# A nanobody against a shufflon-specific DNA recombinase

The starting design is a 116-residue nanobody modelled against a shufflon-specific DNA recombinase from the Agrobacterium tumefaciens complex. Every structure and binding effect described here, however plausible, is computed rather than measured.

Target sequence: MLRRHELAYRTMIGLSQQDIASFRDKRLQSVAPSTTVRELASLSHVVEVAIRDWGLPLAKNVAKMVRRPVIREEPSSCTR

Starting design: QVQLVESGGGLVQPRGSLRLSCAASGFTDMILLMSWYRQAPGKEREMVSTILIPLNITNYSDSVKGRFTISRDNAKNTVYLHMNSLKPEDTAVYYCNAMSEGESPWGQGTQVTVSS

Predicted starting complex, target first:
Amino acid sequence: MLRRHELAYRTMIGLSQQDIASFRDKRLQSVAPSTTVRELASLSHVVEVAIRDWGLPLAKNVAKMVRRPVIREEPSSCTR
Amino acid sequence: QVQLVESGGGLVQPRGSLRLSCAASGFTDMILLMSWYRQAPGKEREMVSTILIPLNITNYSDSVKGRFTISRDNAKNTVYLHMNSLKPEDTAVYYCNAMSEGESPWGQGTQVTVSS
Repeated sequence: MLRRHELAYRTMIGLSQQDIASFRDKRLQSVAPSTTVRELASLSHVVEVAIRDWGLPLAKNVAKMVRRPVIREEPSSCTR
Repeated sequence: QVQLVESGGGLVQPRGSLRLSCAASGFTDMILLMSWYRQAPGKEREMVSTILIPLNITNYSDSVKGRFTISRDNAKNTVYLHMNSLKPEDTAVYYCNAMSEGESPWGQGTQVTVSS
């Protein structure tokens, strides 16, 4: 039997690296890698606030532990 | 122009219930987090509940766990705070906050008063 859906409404105590990686992979289907990197940075900040300020009992900020997608820079169009 | 509009506050008896709404508009980036905070007279603003929008992952302060539920409408940029078993100490102005990459605005607040 496959695992039940975990992402309907789950508590932040259960937040895992896998949750963050799944978010990254889903976003890459819709946005550029550079956008996903910025979103992951913002999400990492949110998790940090939760740990520090709201007392979330996570030992580490799991959003910081997820591998970022590779950003392919387009050739510069700026001639300035 | 980004805006958050809270609604649903009011006067309620102890052990009563209310549902607050926060409607977000004008965001050009994905909203990552929507939160409810409250501020009682003479106190600092405190977190009540939050939801990580892309993940549907929630968190609650200890003072409201089991009594309040945050939810969202997937078809709208709207979150709700379902408040049950209300106590006089829940009396406060409730504020909505939304965080996107570039914006983290607050609403103007909605008053919740639980009669003593």

Residues are numbered sequentially along each chain, without an antibody numbering scheme. The binder's CDR2 runs beside the target's Tyr9–Met12 loop, pairing backbone to backbone, and also reaches target Phe23, Leu43 and Val46. CDR1 lies against helical residues from Phe23 to Val46, CDR3 meets target Arg38 and Val46, and binder Met47 and Thr50 rest on target Trp54. Each variant carries one edit and is compared with the working design, the best up to that point.

## CDR2 beside the target loop

Asn59Val replaces a binder residue that packs on target Met12. The substitution is predicted to reduce affinity and is set aside. No reliable pose emerges, so the cause is uncertain, though a branched, nonpolar side chain may fit poorly here.

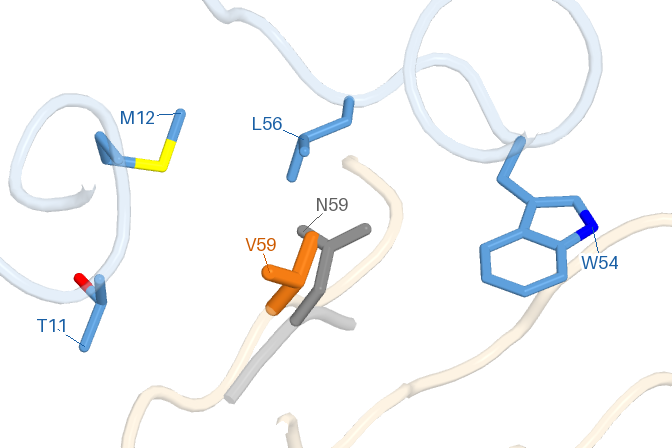
Asn59Val near target Thr11, Met12, Trp54 and Leu56, with the old side chain gray, the new one orange and target residues blue. In every panel, a dashed line is a polar contact in that particular model; the text counts only contacts that most of the models share.

Thr58Ile alters a residue that lies against target Tyr9 and forms backbone hydrogen bonds with target Arg10 and Met12. The computed binding call is no change, and threonine stays. Isoleucine makes the same contacts, as might be expected of two side chains that branch at the same carbon.

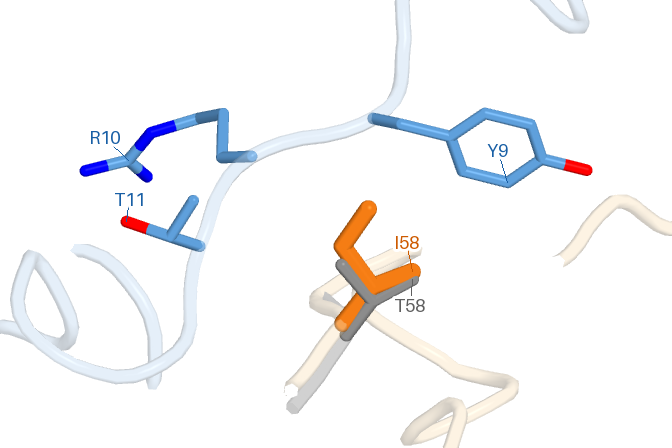
Thr58Ile beside target Tyr9, Arg10 and Thr11.

## CDR1 and CDR2 on the helical face

Leu32Met changes a CDR1 residue that touches target Ser42. With it, the binder is predicted to bind more tightly, and this variant becomes the working design. Methionine keeps Ser42 and adds target Glu39 and Leu43, probably because its longer, flexible chain can follow the helix surface.

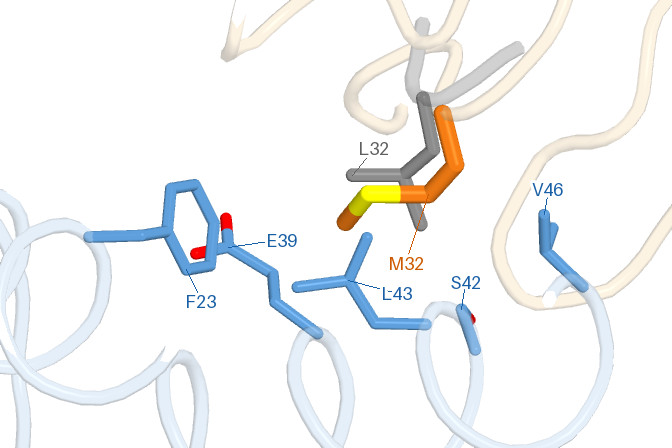
Leu32Met among target Phe23, Glu39, Ser42, Leu43 and Val46.

Leu52Glu puts an acid where the binder's leucine packs on target Leu43. The substitution sharply reduces predicted affinity and is discarded. The complex cannot be modelled with confidence, but stripping water from a carboxylate to set it against a hydrocarbon surface is likely to be costly.

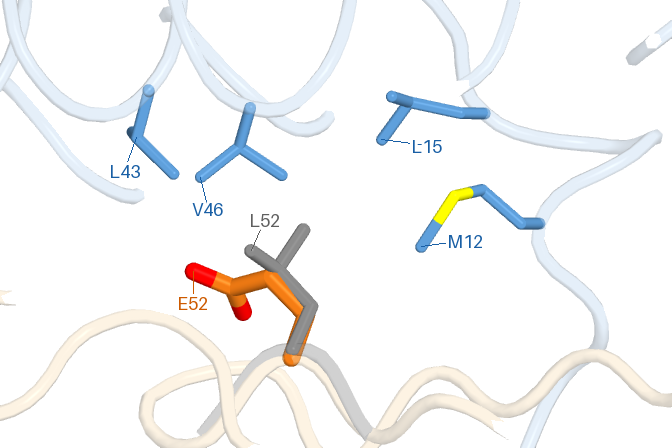
Leu52Glu, laid onto the earlier design's pose, near target Met12, Leu15, Leu43 and Val46.

Leu33Ile swaps in an isomer of the CDR1 leucine that contacts target Val46 and Trp54. The predicted call is a large loss, so leucine remains. There is no trustworthy pose to inspect. Since size and hydrophobicity hardly change, moving the branch nearer the backbone may spoil the fit or the loop's shape.

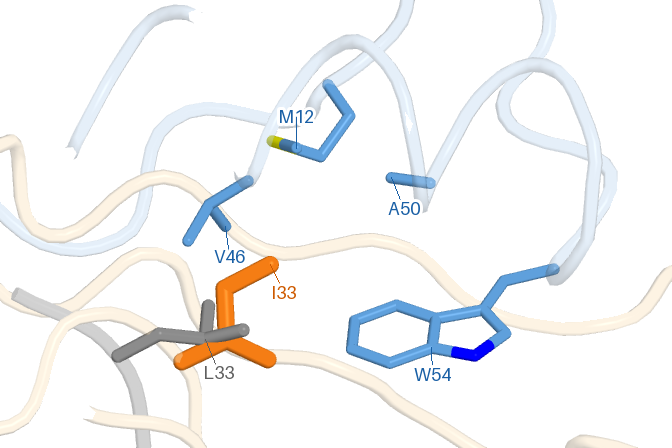
Leu33Ile near target Met12, Val46, Ala50 and Trp54.

Leu52Asn offers a neutral amide in place of the leucine on target Leu43. The modelled binder appears to bind far less tightly, and the edit is dropped. Again no dependable pose is found. Asparagine is uncharged and close to leucine in shape, so both results at this position suggest a need for nonpolar surface.

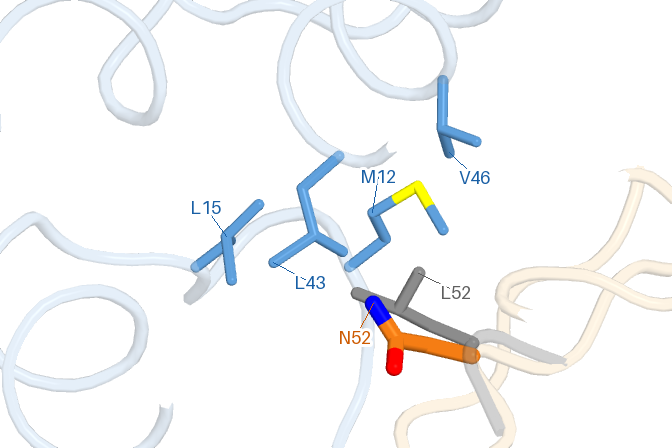
Leu52Asn, laid onto the earlier design's pose, near target Met12, Leu15, Leu43 and Val46.

## CDR3 near target Arg38

Glu101Asp shortens the binder acid that packs against target Arg38 and forms a salt bridge with it. The substitution is predicted to be neutral and is not adopted. Aspartate keeps both interactions, perhaps because the flexible arginine can adjust. Elsewhere, binder Thr58 loses a hydrogen bond to the backbone of target Arg10.

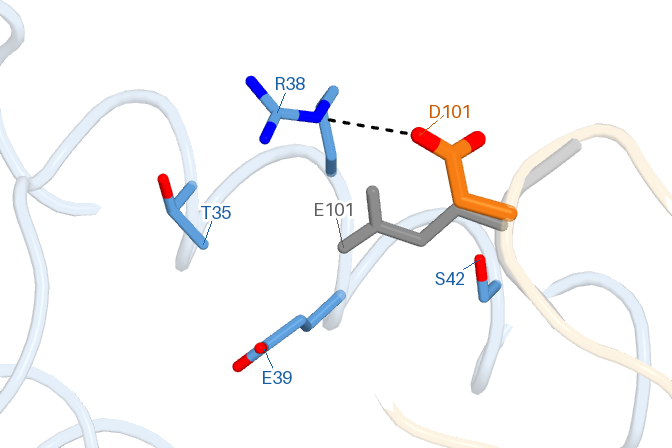
Glu101Asp near target Thr35, Arg38, Glu39 and Ser42.

Ser100Arg enlarges a binder residue with no stable contact to the target. The computed call is a heavy loss, and serine is retained. Arginine makes no lasting contact either, so the contacts do not explain the result. An effect on the conformation of CDR3 is one possibility.

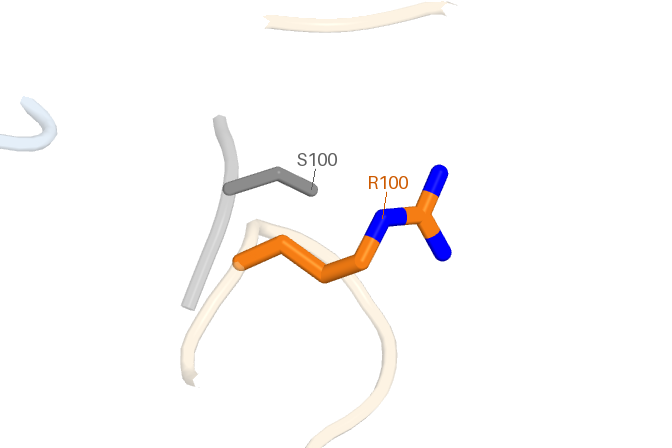
Ser100Arg, with no target residue close enough to be drawn.

## The CDR2 tip near target Phe23

Pro54Arg replaces the binder proline resting on target Phe23. The binder is now predicted to bind less tightly, and proline stays. Arginine still touches Phe23, and binder Ile57 gains target Asp19, but the new positive charge lies close to target Arg27. Repulsion is a likely cause, perhaps alongside the loss of proline's rigidity.

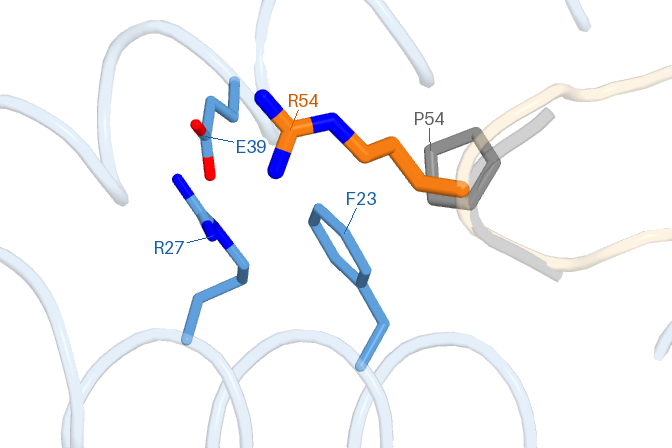
Pro54Arg near target Phe23, Arg27 and Glu39.

Leu55Ala trims a binder side chain that only grazes target Leu15, Asp19, Ile20 and Phe23. The substitution greatly reduces predicted affinity and is rejected. Alanine holds no steady contact, although binder Leu52 and Ile57 now meet target Leu15. The leucine may fill more useful space than its light contacts imply.

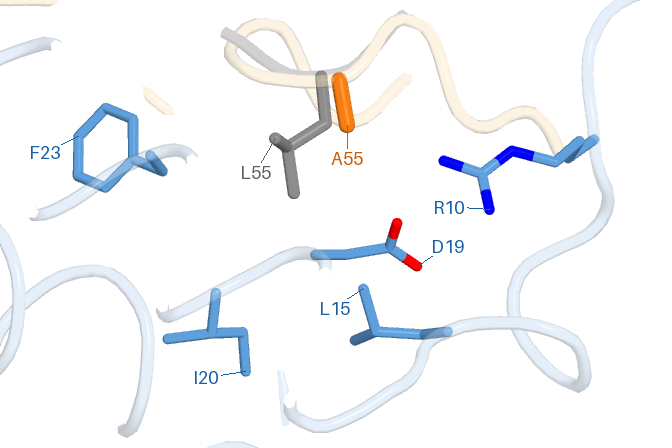
Leu55Ala near target Arg10, Leu15, Asp19, Ile20 and Phe23.

Leu55Tyr puts an aromatic ring in place of the same lightly touching leucine. The predicted call is a loss, and leucine is kept. Tyrosine packs on target Leu15, Asp19 and Leu43 and hydrogen-bonds to the Asp19 backbone, while binder Met32 gains target Phe23. However, binder Ile51 and Asn56 lose target Tyr9, and Asn56 loses its backbone bond to target Arg10. The ring seems to make its contacts at the expense of the neighbouring loop pairing.

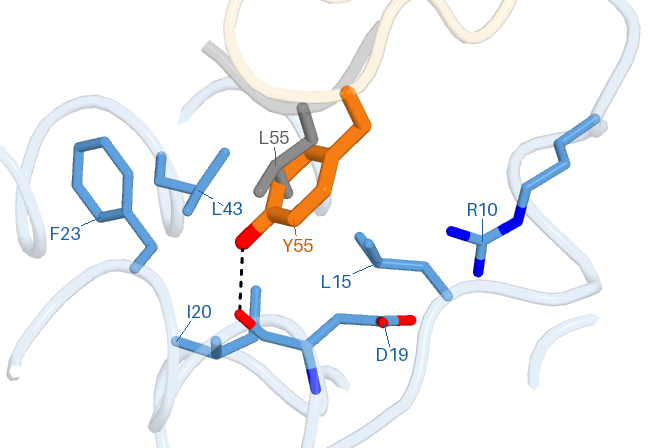
Leu55Tyr near target Leu15, Asp19, Ile20, Phe23 and Leu43.

## The flanks of CDR2

Thr58Asp introduces charge where the binder's threonine packs on target Tyr9 and hydrogen-bonds to the backbone at target Arg10 and Met12. The modelled binder appears to bind less tightly, so the edit is left behind. Aspartate retains only the backbone pairing with Arg10, and binder Ile51 and Asn56 lose the same contacts as in the preceding variant. Tyr9 probably needs some nonpolar surface to lie against.

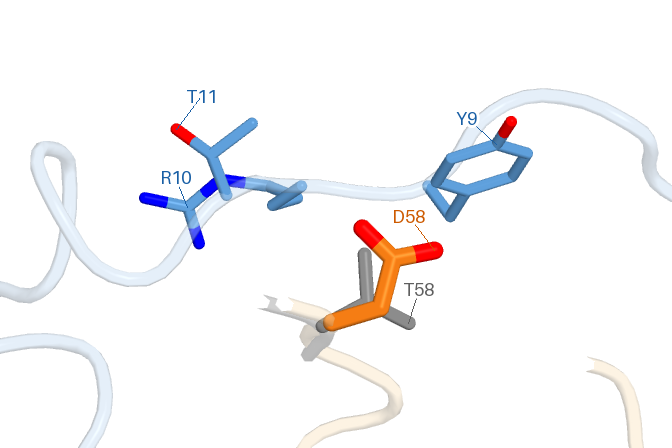
Thr58Asp beside target Tyr9, Arg10 and Thr11.

Thr50Trp greatly enlarges a binder residue that touches target Trp54. The substitution is predicted to reduce affinity and is not kept. The indole reaches target Met12 and Ala50 as well as Trp54, and binder Ile57 gains target Leu15. These added contacts do not account for the loss, though the bulky ring may strain its surroundings.

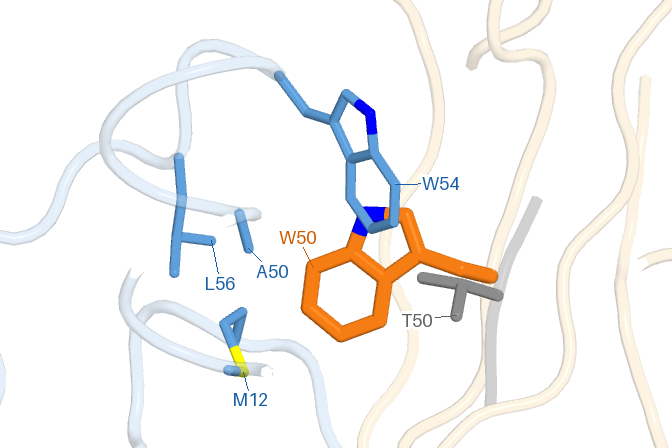
Thr50Trp among target Met12, Ala50, Trp54 and Leu56.

## Either side of target Phe23

Met30Gln exchanges the CDR1 methionine lying on target Phe23 and Arg27 for an amide of similar length. The computed call is a large loss, and methionine remains. Glutamine settles into no stable contact, presumably because its polar end is better served by water than by an aromatic face.

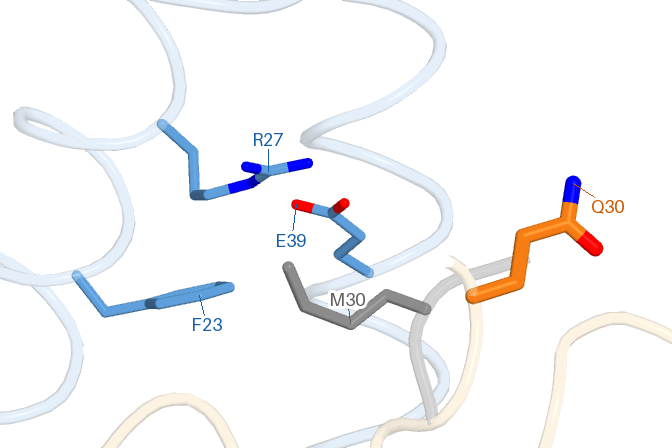
Met30Gln near target Phe23, Arg27 and Glu39.

Leu55Arg places a long cation where the binder's leucine brushes target Leu15, Asp19, Ile20 and Phe23. The binder is predicted to bind much less tightly, and the edit is discarded. No reliable pose results, despite the nearby acid. Together with alanine and tyrosine, this points to a site suited to a medium-sized, nonpolar side chain.

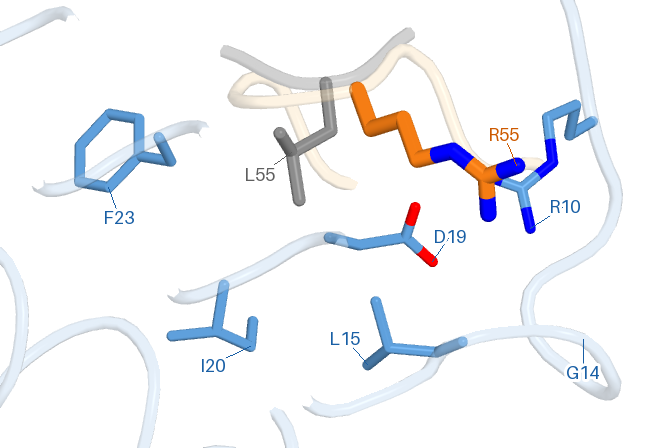
Leu55Arg, laid onto the earlier design's pose, near target Leu15, Asp19, Ile20 and Phe23.

## Around target Arg38 and Glu39

Glu101Tyr replaces the binder's salt-bridging partner for target Arg38 with an aromatic residue. The substitution enhances predicted affinity and joins Met32 in the working design. Tyrosine packs on target Arg38 and Ala41, while binder Asp29 takes over the salt bridge. Binder Met32 also gains target Phe23, though Thr58 gives up a hydrogen bond to the target's Arg10 backbone. The likely benefit is broader packing with the arginine's charge still paired.

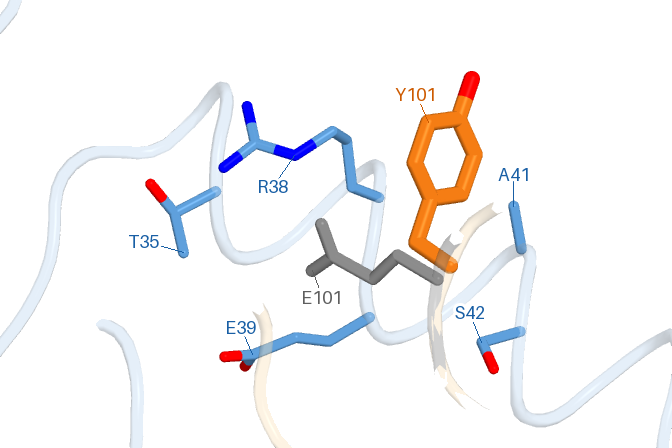
Glu101Tyr near target Thr35, Arg38, Glu39, Ala41 and Ser42.

Met30Ile puts a branched hydrocarbon in place of the methionine on target Phe23 and Arg27. The predicted call is no change, so methionine stays. Isoleucine keeps Phe23 and trades Arg27 for target Glu39, while binder Met32 adds target Val46. Set beside glutamine, this suggests that nonpolar character matters more here than exact shape.

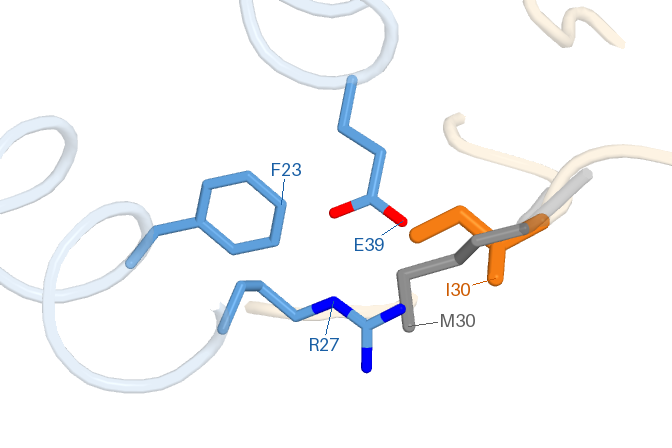
Met30Ile near target Phe23, Arg27 and Glu39.

## CDR2 against target Tyr9

Asn56Gln lengthens a binder amide that now only skims target Ala8, Tyr9 and Arg10. The modelled binder appears to bind about as tightly, and asparagine is retained. Glutamine packs on Tyr9 and pairs with the Arg10 backbone, and binder Thr58 recovers its hydrogen bond to that backbone. Why these contacts bring no clear benefit is not evident.

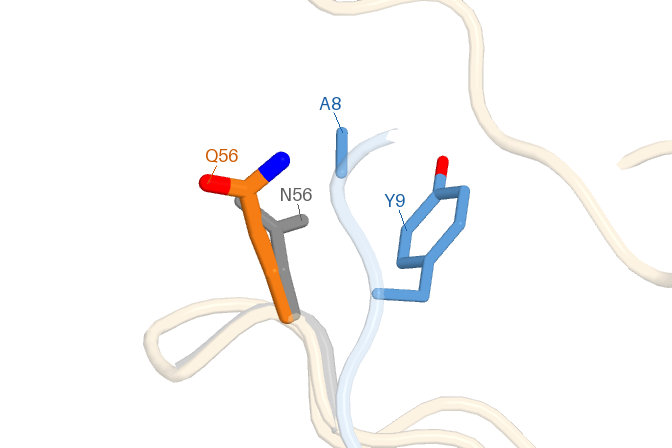
Asn56Gln beside target Ala8 and Tyr9.

Thr58Ile returns, now alongside Met32 and Tyr101, with the threonine still packed on target Tyr9 and backbone-paired with target Arg10 and Met12. The substitution is predicted to enhance affinity and is carried forward. Isoleucine keeps Tyr9 and Arg10 but loses the Met12 bond. Binder Asn59 now hydrogen-bonds to the Met12 backbone, and binder Tyr60 joins the packing on Tyr9. A more hydrophobic neighbour may suit that ring, but the same edit was neutral earlier, so its value seems to depend on the rest of the binder.

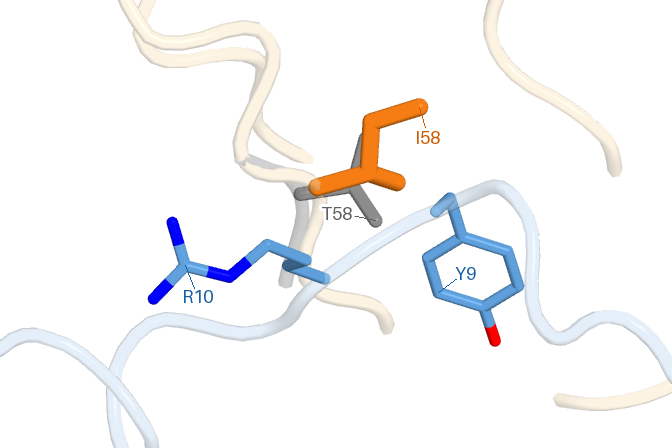
Thr58Ile beside target Tyr9 and Arg10.

## What the target asks of a binder

The best design combines Leu32Met, Thr58Ile and Glu101Tyr. It has a confidently modelled interface and is predicted to bind far better than the starting design.

Final design: QVQLVESGGGLVQPRGSLRLSCAASGFTDMIMLMSWYRQAPGKEREMVSTILIPLNIINYSDSVKGRFTISRDNAKNTVYLHMNSLKPEDTAVYYCNAMSYGESPWGQGTQVTVSS

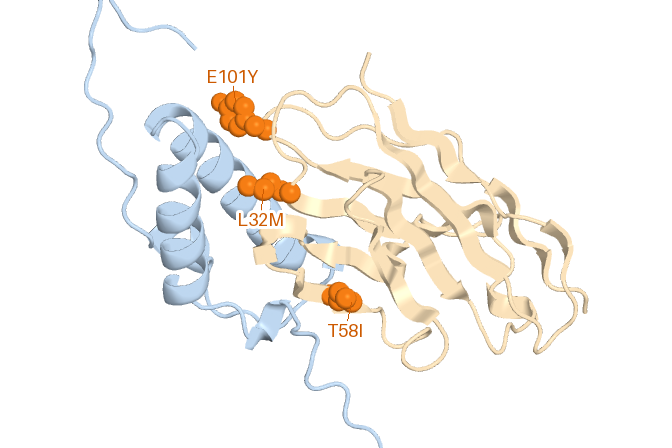
The final complex, with the target pale blue, the binder pale orange and the side chains that differ from the start as orange spheres.

The predictions favor nonpolar side chains of moderate size across the target's Phe23, Leu43, Val46 and Trp54. On the binder, that means methionine or isoleucine at position 30, methionine at 32, leucine at 33, 52 and 55, and proline at 54. Along the target's Tyr9–Met12 loop, they favor preserved backbone hydrogen bonds, with binder Ile58 against Tyr9 and Asn59 beside Met12. At target Arg38, they favor an aromatic ring at binder position 101, with Asp29 supplying the counter-charge.

The predictions argue against polar replacements at binder positions 30 and 52, an acid at 58, and arginine at 54, 55 or 100. Shape counts too: isoleucine at 33, valine at 59, tryptophan at 50, and alanine or tyrosine at 55 all lower predicted affinity. Extra contacts seem to help only when the side chain fits and the surrounding interface holds together.